The target is the molybdopterin synthase sulfur carrier subunit from Thermofilum pendens.

Target sequence: MLFASLREKYGHKEITVECDGTLRDAVLKAAEILGPEFVSEVYEDGQIRRDRIILVNGRHVQFINSDKLEEEVVISIFPPIAGG

Starting nanobody binder, numbered sequentially: QVQLVETGGGLVQAGGSLRLSCAASGNISSIYYTGWYRQAPGKQRELVAAIDSNGFPEYADSVQGRFTISRDNAKNAVYLQMNSLTPEDTAVYFCNAIERDDSSGRYLDPYWGQGTQVTVSS

Co-folded model of the target and the binder:
Amino acid sequence: MLFASLREKYGHKEITVECDGTLRDAVLKAAEILGPEFVSEVYEDGQIRRDRIILVNGRHVQFINSDKLEEEVVISIFPPIAGG
Amino acid sequence: QVQLVETGGGLVQAGGSLRLSCAASGNISSIYYTGWYRQAPGKQRELVAAIDSNGFPEYADSVQGRFTISRDNAKNAVYLQMNSLTPEDTAVYFCNAIERDDSSGRYLDPYWGQGTQVTVSS
């Protein structure tokens, strides 16, 4: 179960998608629902953005293995980190 | 409205300990996620430790075993116990909190403090 919480555009809804077990595929599947600009909420220049808080199943994205997710995950994205 | 206030920073010698506190100065419903970040001069702000609403802590590799994050739900306060400090731990430390709005069940934008300086001398 994949969730994407886009507070700036989509409120705080959770969106569930099925993916191949990678964060990249989960984001692409969510973008099919939310629109292609969603990819840039997570990635910049092919790297996971560090200027915001991204949680995967309630854990910060840097604490997870982005290539070995469960097929269902909750992704929550919060606005840019102040000061950085 | 709500402000997070970090306290407990200061100057300490290498090998020493500090305990940081982060408390909200206002009405806050329910904390979903909270974390401690740090930023050294010329470097990007990095996540140090985080704790979720269920109390499960995670730590950056660089502090694992030396730092302990904890939360006091009654006081809406979060703490970072920092032991075995080294000069590489010198930074401004920031806390954040993500609130869940009780009435809608949605998550609000994160609150951030202004930071507290930690300086570890050799």

All structures and effects described here are computed predictions, untested by experiment.

## Round 1

In the starting binder, the initial baseline, CDR2 Glu58 forms a salt bridge with target Arg59 and packs against Phe63. CDR3 Asn96 grazes target Ile53. What does E58A+N96F do?

Result: The pair is predicted to be deleterious and yields no reliable pose. Alanine cannot form the salt bridge, a possible cause.

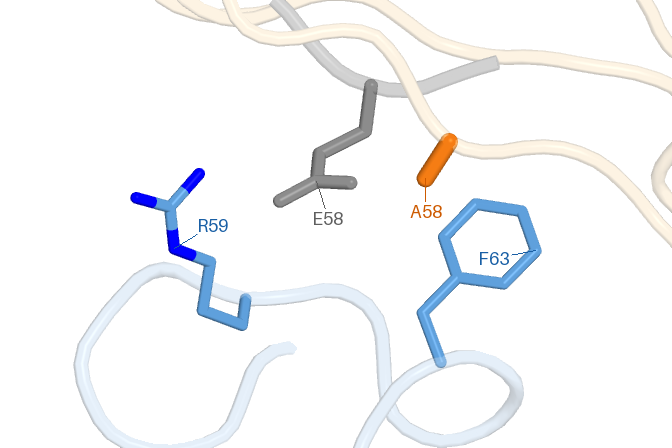
E58A near target Arg59 and Phe63, with the old side chain gray, the new one orange and target residues blue. Here and below, any dashes link polar atoms that lie close in one sampled model; the text follows the consensus of the predictions, so the two can differ.

## Round 2

Binder Glu58 pairs with target Arg59, while CDR3 Leu108 brushes target Phe78. How does E58L+L108A fare?

Result: The predicted effect is negative, and the binder cannot be placed confidently. Leucine offers bulk without charge, again hinting that the acid matters.

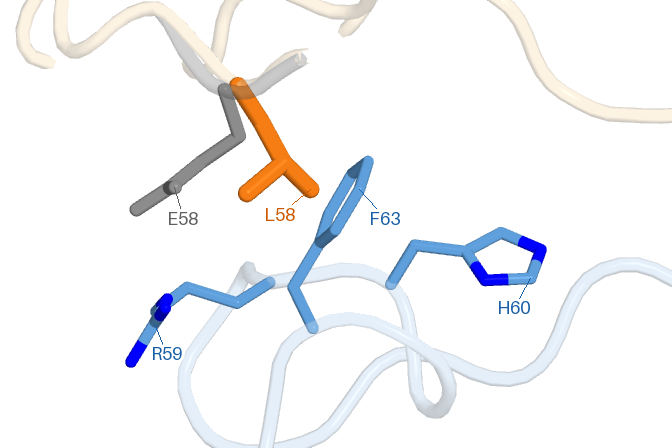
E58L laid onto the baseline pose, with target Arg59, His60 and Phe63.

## Round 3

In CDR1, Ser29 has no steady target contact and Tyr33 rests on target Leu55. What follows from S29D+Y33L?

Result: This is computed to be favorable and becomes the baseline. Leu33 touches target Leu55 and His60, while Asp29 stays unengaged. Binder Tyr107 replaces Tyr32 against Leu55. A smaller hydrophobe at 33 may fit this patch better.

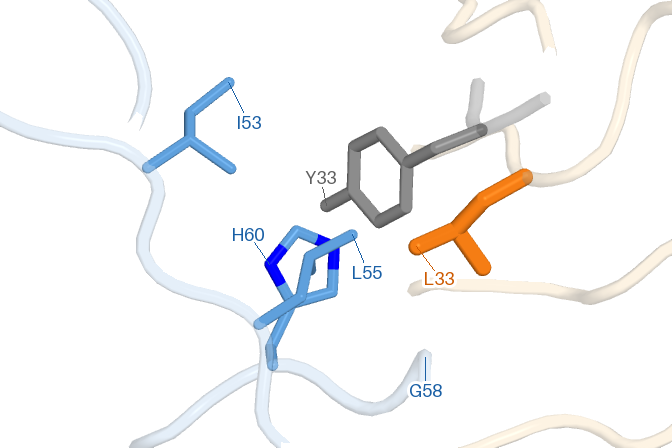
Y33L with target Ile53, Leu55, Gly58 and His60.

## Round 4

Binder Asn96 and Leu108 lightly touch target Ile53 and Phe78, respectively. What is the effect of N96F+L108Y?

Result: The pair is predicted to be beneficial and is carried forward. Phe96 packs on Ile53, while Tyr108 still only grazes Phe78. Binder framework Tyr37 now meets Ile53 and hydrogen-bonds to target His60 and the Arg52 backbone, although Leu33 loosens. Phe96 plausibly supplies hydrophobic cover that asparagine could not.

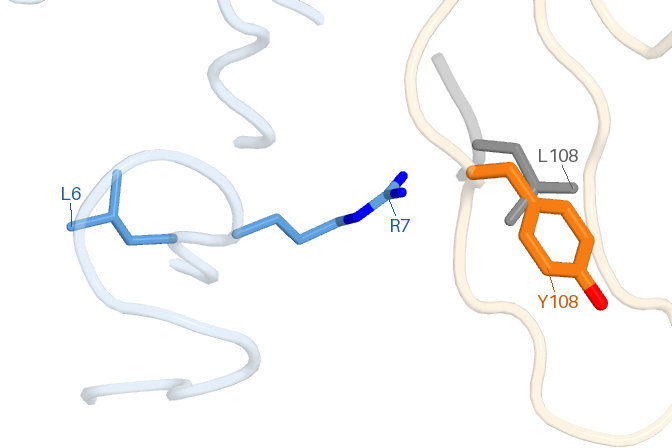
L108Y with target Leu6 and Arg7.

## Round 5

Binder Glu58 contacts target Arg59 and Phe63, and CDR3 Ile98 lies against target Ile53 and Phe78. What about E58L+I98P?

Result: The predicted effect is strongly negative, with no dependable pose. Losing the charge could be responsible, as could proline distorting CDR3.

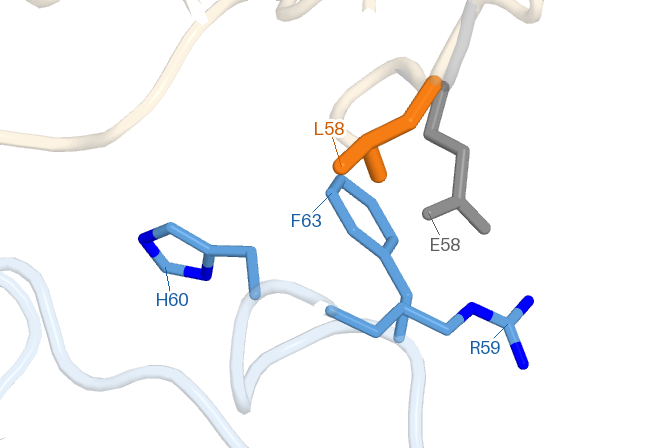
E58L laid onto the baseline pose, beside target Arg59, His60 and Phe63.

## Round 6

Binder Tyr59 (CDR2) skims target Phe63, Arg106 (CDR3) sits near the like-charged target Arg7, and Tyr108 skims Phe78. How does Y59N+R106Y+Y108L compare?

Result: It is computed to be unfavorable. Tyr106 packs on Arg7 and hydrogen-bonds to target Glu14, while Asn59 and Leu108 remain marginal. These seemingly improved contacts leave the decline unexplained.

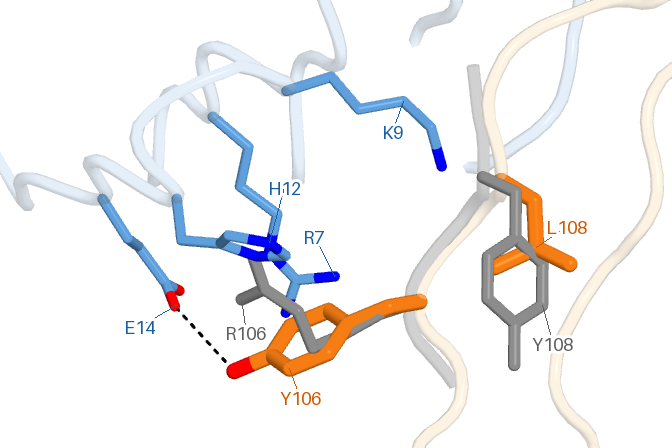
R106Y and Y108L with target Arg7, Lys9, His12 and Glu14.

## Round 7

In CDR3, Asp109 touches target Pro79, and Pro110 nestles against target Ile53, Phe78 and Pro79. What does D109Y+P110M do?

Result: It is predicted to be strongly deleterious. Tyr109 finds no steady partner, and Met110 keeps Ile53 and Phe78 but misses Pro79. Binder Tyr108 settles on Phe78 as Tyr107 leaves target Leu55, Ser76 and Phe78. The larger side chains may displace the loop.

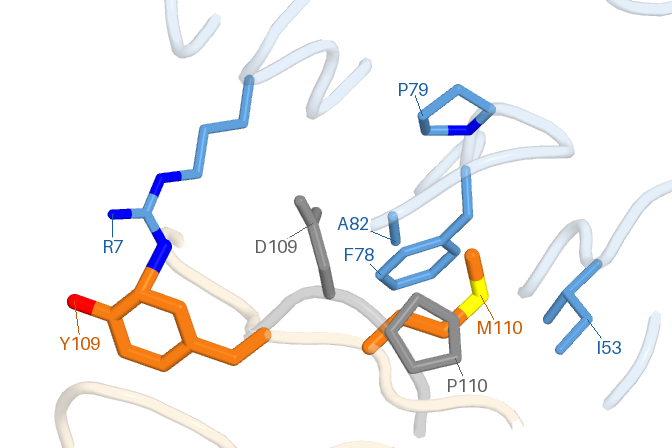
P110M and D109Y with target Arg7, Ile53, Phe78, Pro79 and Ala82.

## Round 8

Binder Leu33 now barely reaches target Leu55, CDR3 Asp101 has no stable contact, and Tyr108 grazes target Phe78. What follows from L33Y+D101S+Y108L?

Result: The predicted effect is negative. Tyr33 packs on target Leu55 and His60, while the other positions gain nothing. Contacts do not explain this, though both reversions undo parts of earlier gains.

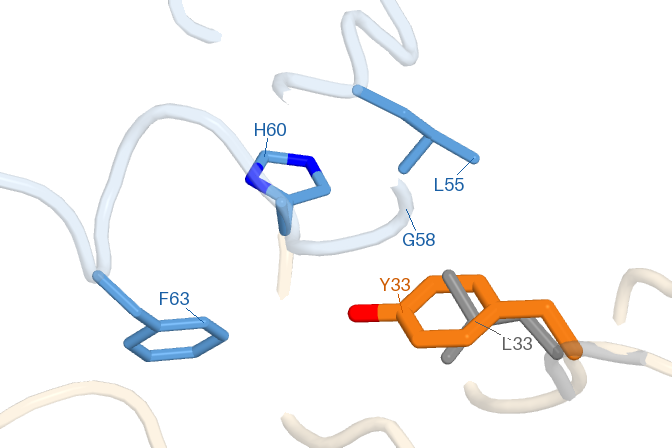
L33Y with target Leu55, Gly58, His60 and Phe63.

## Round 9

Binder Tyr108 brushes target Phe78, Asp109 touches Pro79, and Pro110 contacts Ile53, Phe78 and Pro79. How does Y108D+D109K+P110S fare?

Result: The trio is computed to be favorable and becomes the baseline. Asp108 packs against target Lys9 and Phe78, Lys109 grazes Phe78, and Ser110 rests on it. Binder Tyr32, Leu33 and Ile98 gain contact with target Leu55, Tyr32 leaves Gly58, and Arg106 eases away from Arg7. An acid near Lys9 and a more flexible loop may both help.

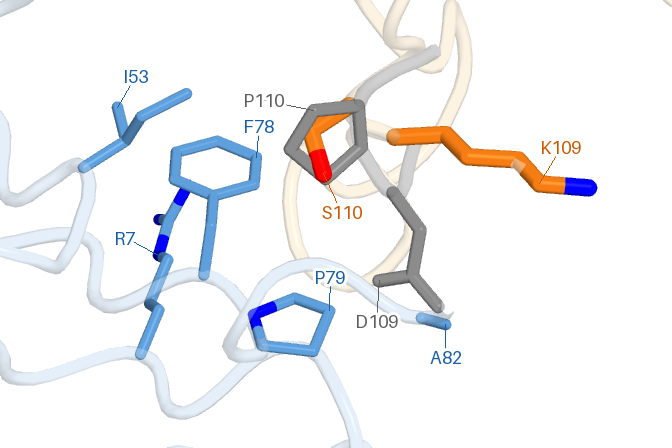
P110S and D109K with target Arg7, Ile53, Phe78, Pro79 and Ala82.

## Round 10

Binder Tyr32 lies on target Leu55, Glu58 engages Arg59 and Phe63, and Tyr59 skims Phe63. What is the effect of Y32G+E58D+Y59N?

Result: The predicted effect is large and negative. Asp58 retains the salt bridge and Asn59 stays peripheral, but Gly32 loses contact. Binder Leu33 trades Leu55 for His60, and Tyr107 moves from target His12 to Leu55 and Gly58. Removing the Tyr32 ring is a plausible cause, though shortening the acid may contribute.

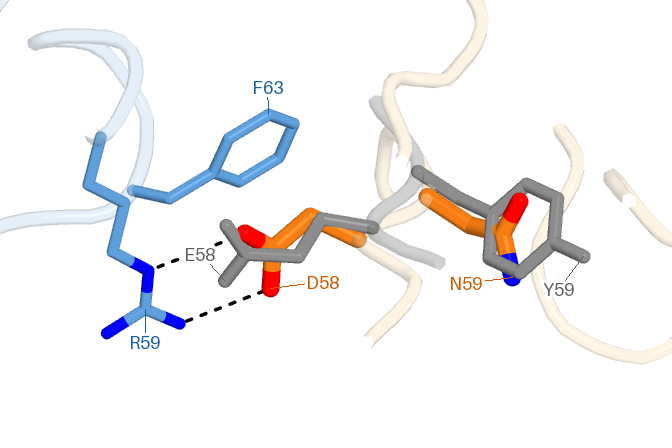
E58D and Y59N with target Arg59 and Phe63.

## Round 11

Binder Phe96 covers target Ile53, Arg106 lightly touches Arg7, Lys9 and Glu14, and Ser110 meets Phe78. What about F96P+R106G+S110P?

Result: This is computed to be highly unfavorable. Pro96 still touches Ile53, Gly106 grazes target Lys13, and Pro110 reaches Phe78, Pro79 and Ala82. However, binder Tyr32 and Leu33 leave target Leu55, and Tyr37 loses its bond to Arg52. Altered backbone flexibility may reposition CDR3 and its neighbors.

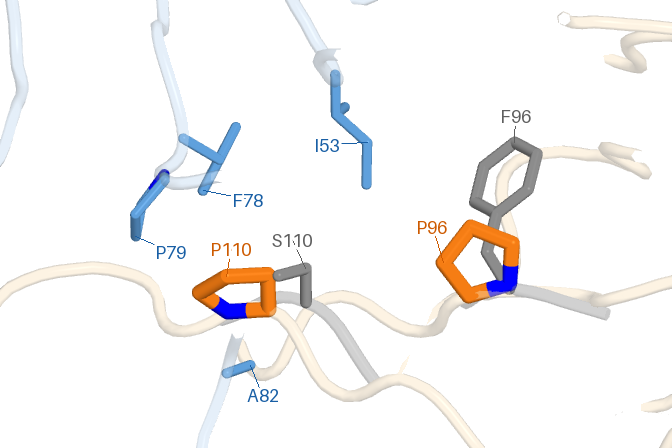
S110P and F96P with target Ile53, Phe78, Pro79 and Ala82.

## Round 12

Binder Glu58 pairs with target Arg59, and CDR3 Ser104 barely reaches target Arg7. What does E58Y+S104Q do?

Result: The pair is predicted to be markedly deleterious, leaving the pose uncertain. As with alanine and leucine, the missing negative charge at 58 is a likely factor.

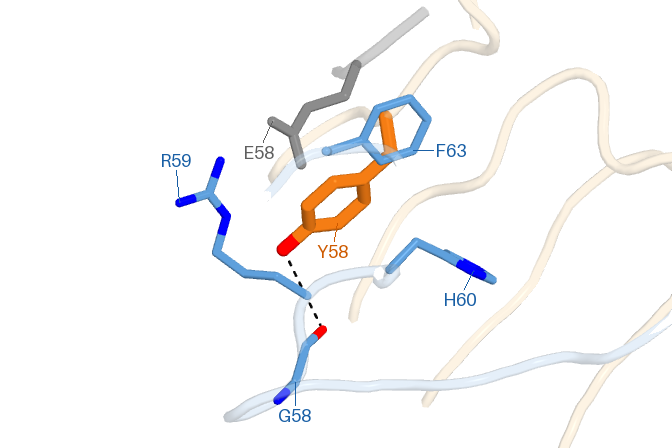
E58Y with target Gly58, Arg59, His60 and Phe63.

## Round 13

Binder Ile28 in CDR1 makes no steady contact, while Phe96 packs on target Ile53. How does I28V+F96N compare?

Result: The predicted effect is strongly negative. Val28 remains unengaged, Asn96 only grazes Ile53, and the pose shifts. Binder Tyr32 leaves target Leu55, and hydrogen bonds from Tyr37 to target Arg52 and from Gln44 to target Glu44 disappear. Since the other substitution is conservative, losing Phe96 is the likelier cause.

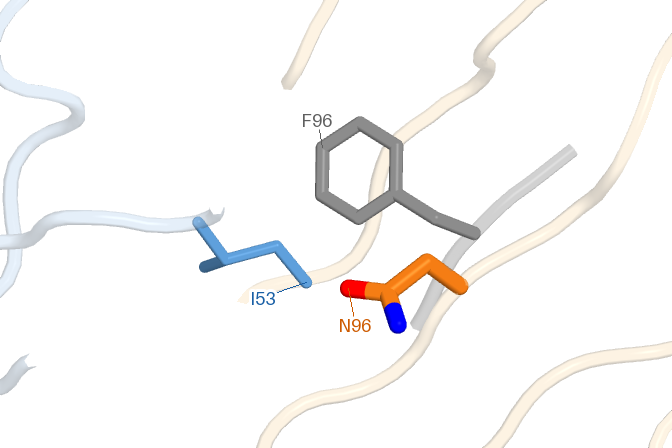
F96N with target Ile53.

## Round 14

Binder Leu33 contacts target Leu55, CDR2 Ala50 skims Phe63, and Tyr107 rests on His12. What follows from L33F+A50M+Y107F?

Result: It is computed to be very unfavorable. Phe33 touches Leu55 and target Gly58, Met50 reaches target His60, and Phe107 keeps His12. Binder Tyr32 and Ile98 both lose Leu55, suggesting that added bulk crowds this patch.

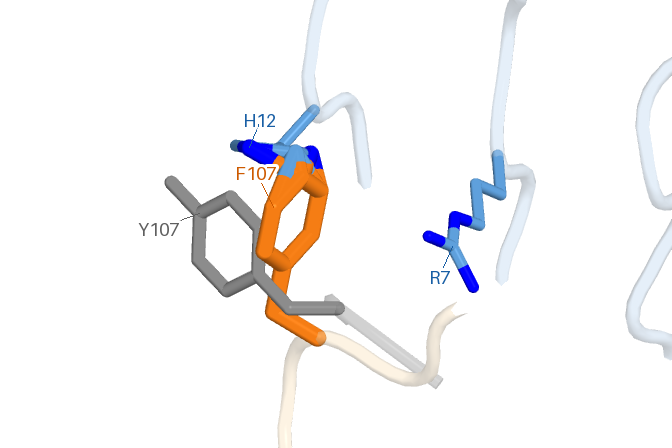
Y107F with target Arg7 and His12.

## Round 15

Binder Tyr59 grazes target Phe63, and Asp108 contacts target Lys9 and Phe78. How does Y59W+D108W fare?

Result: A large deleterious effect is predicted. Trp59 stays marginal, and Trp108 keeps Phe78 but loses Lys9. Binder Tyr32 and Leu33 leave target Leu55, with Tyr32 moving to Gly58. A small acid may suit the neighborhood of Lys9 better than a bulky ring.

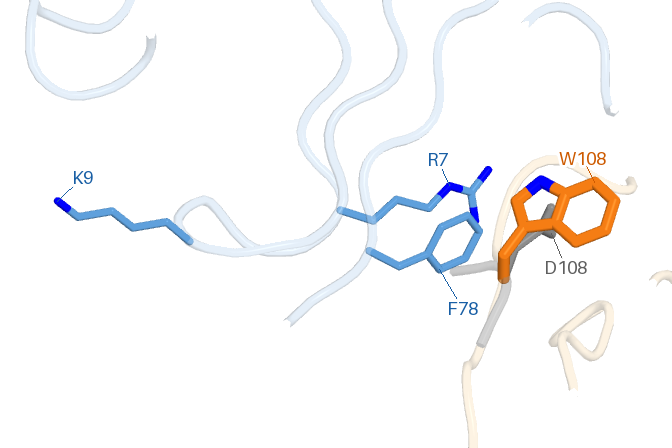
D108W with target Arg7, Lys9 and Phe78.

## Round 16

Binder Tyr59 brushes target Phe63, and Ile98 packs against target Ile53, Leu55 and Phe78. What is the effect of Y59K+I98L?

Result: The pair is computed to be unfavorable. Lys59 remains peripheral and Leu98 keeps the same partners, but binder Leu33 loses Leu55. Side-chain shape at 98 may matter, though the contacts offer little explanation.

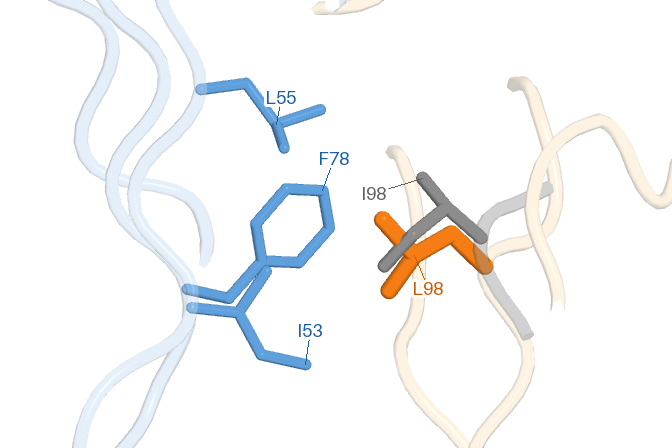
I98L with target Ile53, Leu55 and Phe78.

## What the predictions favor

The best design comes from Round 9 and carries S29D+Y33L+N96F+L108D+D109K+P110S. It is predicted to be far better than the start, with a moderately confident interface.

Final sequence: QVQLVETGGGLVQAGGSLRLSCAASGNIDSIYLTGWYRQAPGKQRELVAAIDSNGFPEYADSVQGRFTISRDNAKNAVYLQMNSLTPEDTAVYFCFAIERDDSSGRYDKSYWGQGTQVTVSS

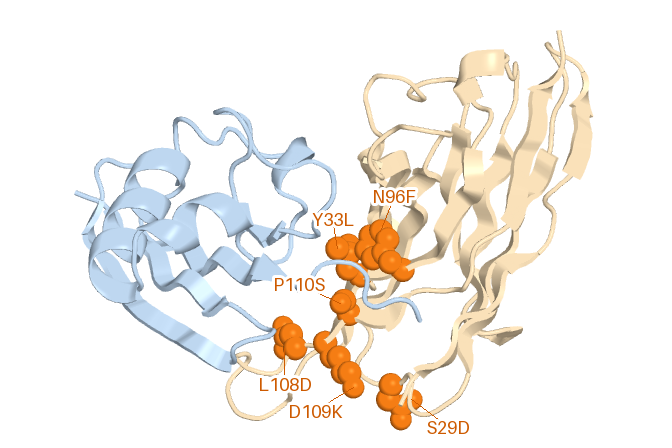
The final complex, with the target pale blue, the binder pale orange and side chains that differ from the start as orange spheres.

Because substitutions always came in groups, individual preferences are inferences. The predictions favor hydrophobic cover over target Ile53, Leu55 and Phe78, supplied by binder Tyr32, Leu33, Phe96 and Ile98. They also favor glutamate at binder position 58, facing target Arg59, and Asp108, Lys109 and Ser110 together near target Lys9 and Phe78.

Binder framework residues, never varied here, complete the modelled interface. Tyr37 and Gln44 provide hydrogen bonds, Glu46 forms a salt bridge with target Arg50, Leu47 packs on target His60, Gln62 and Phe63, and Arg45 and Trp112 meet target Ile81.

The predictions argue against uncharged residues at binder position 58, proline at 96 or 98, glycine at 32, aromatic rings at 33 and tryptophan at 108. Added contacts are a poor guide, especially when they come at the cost of packing around target Leu55.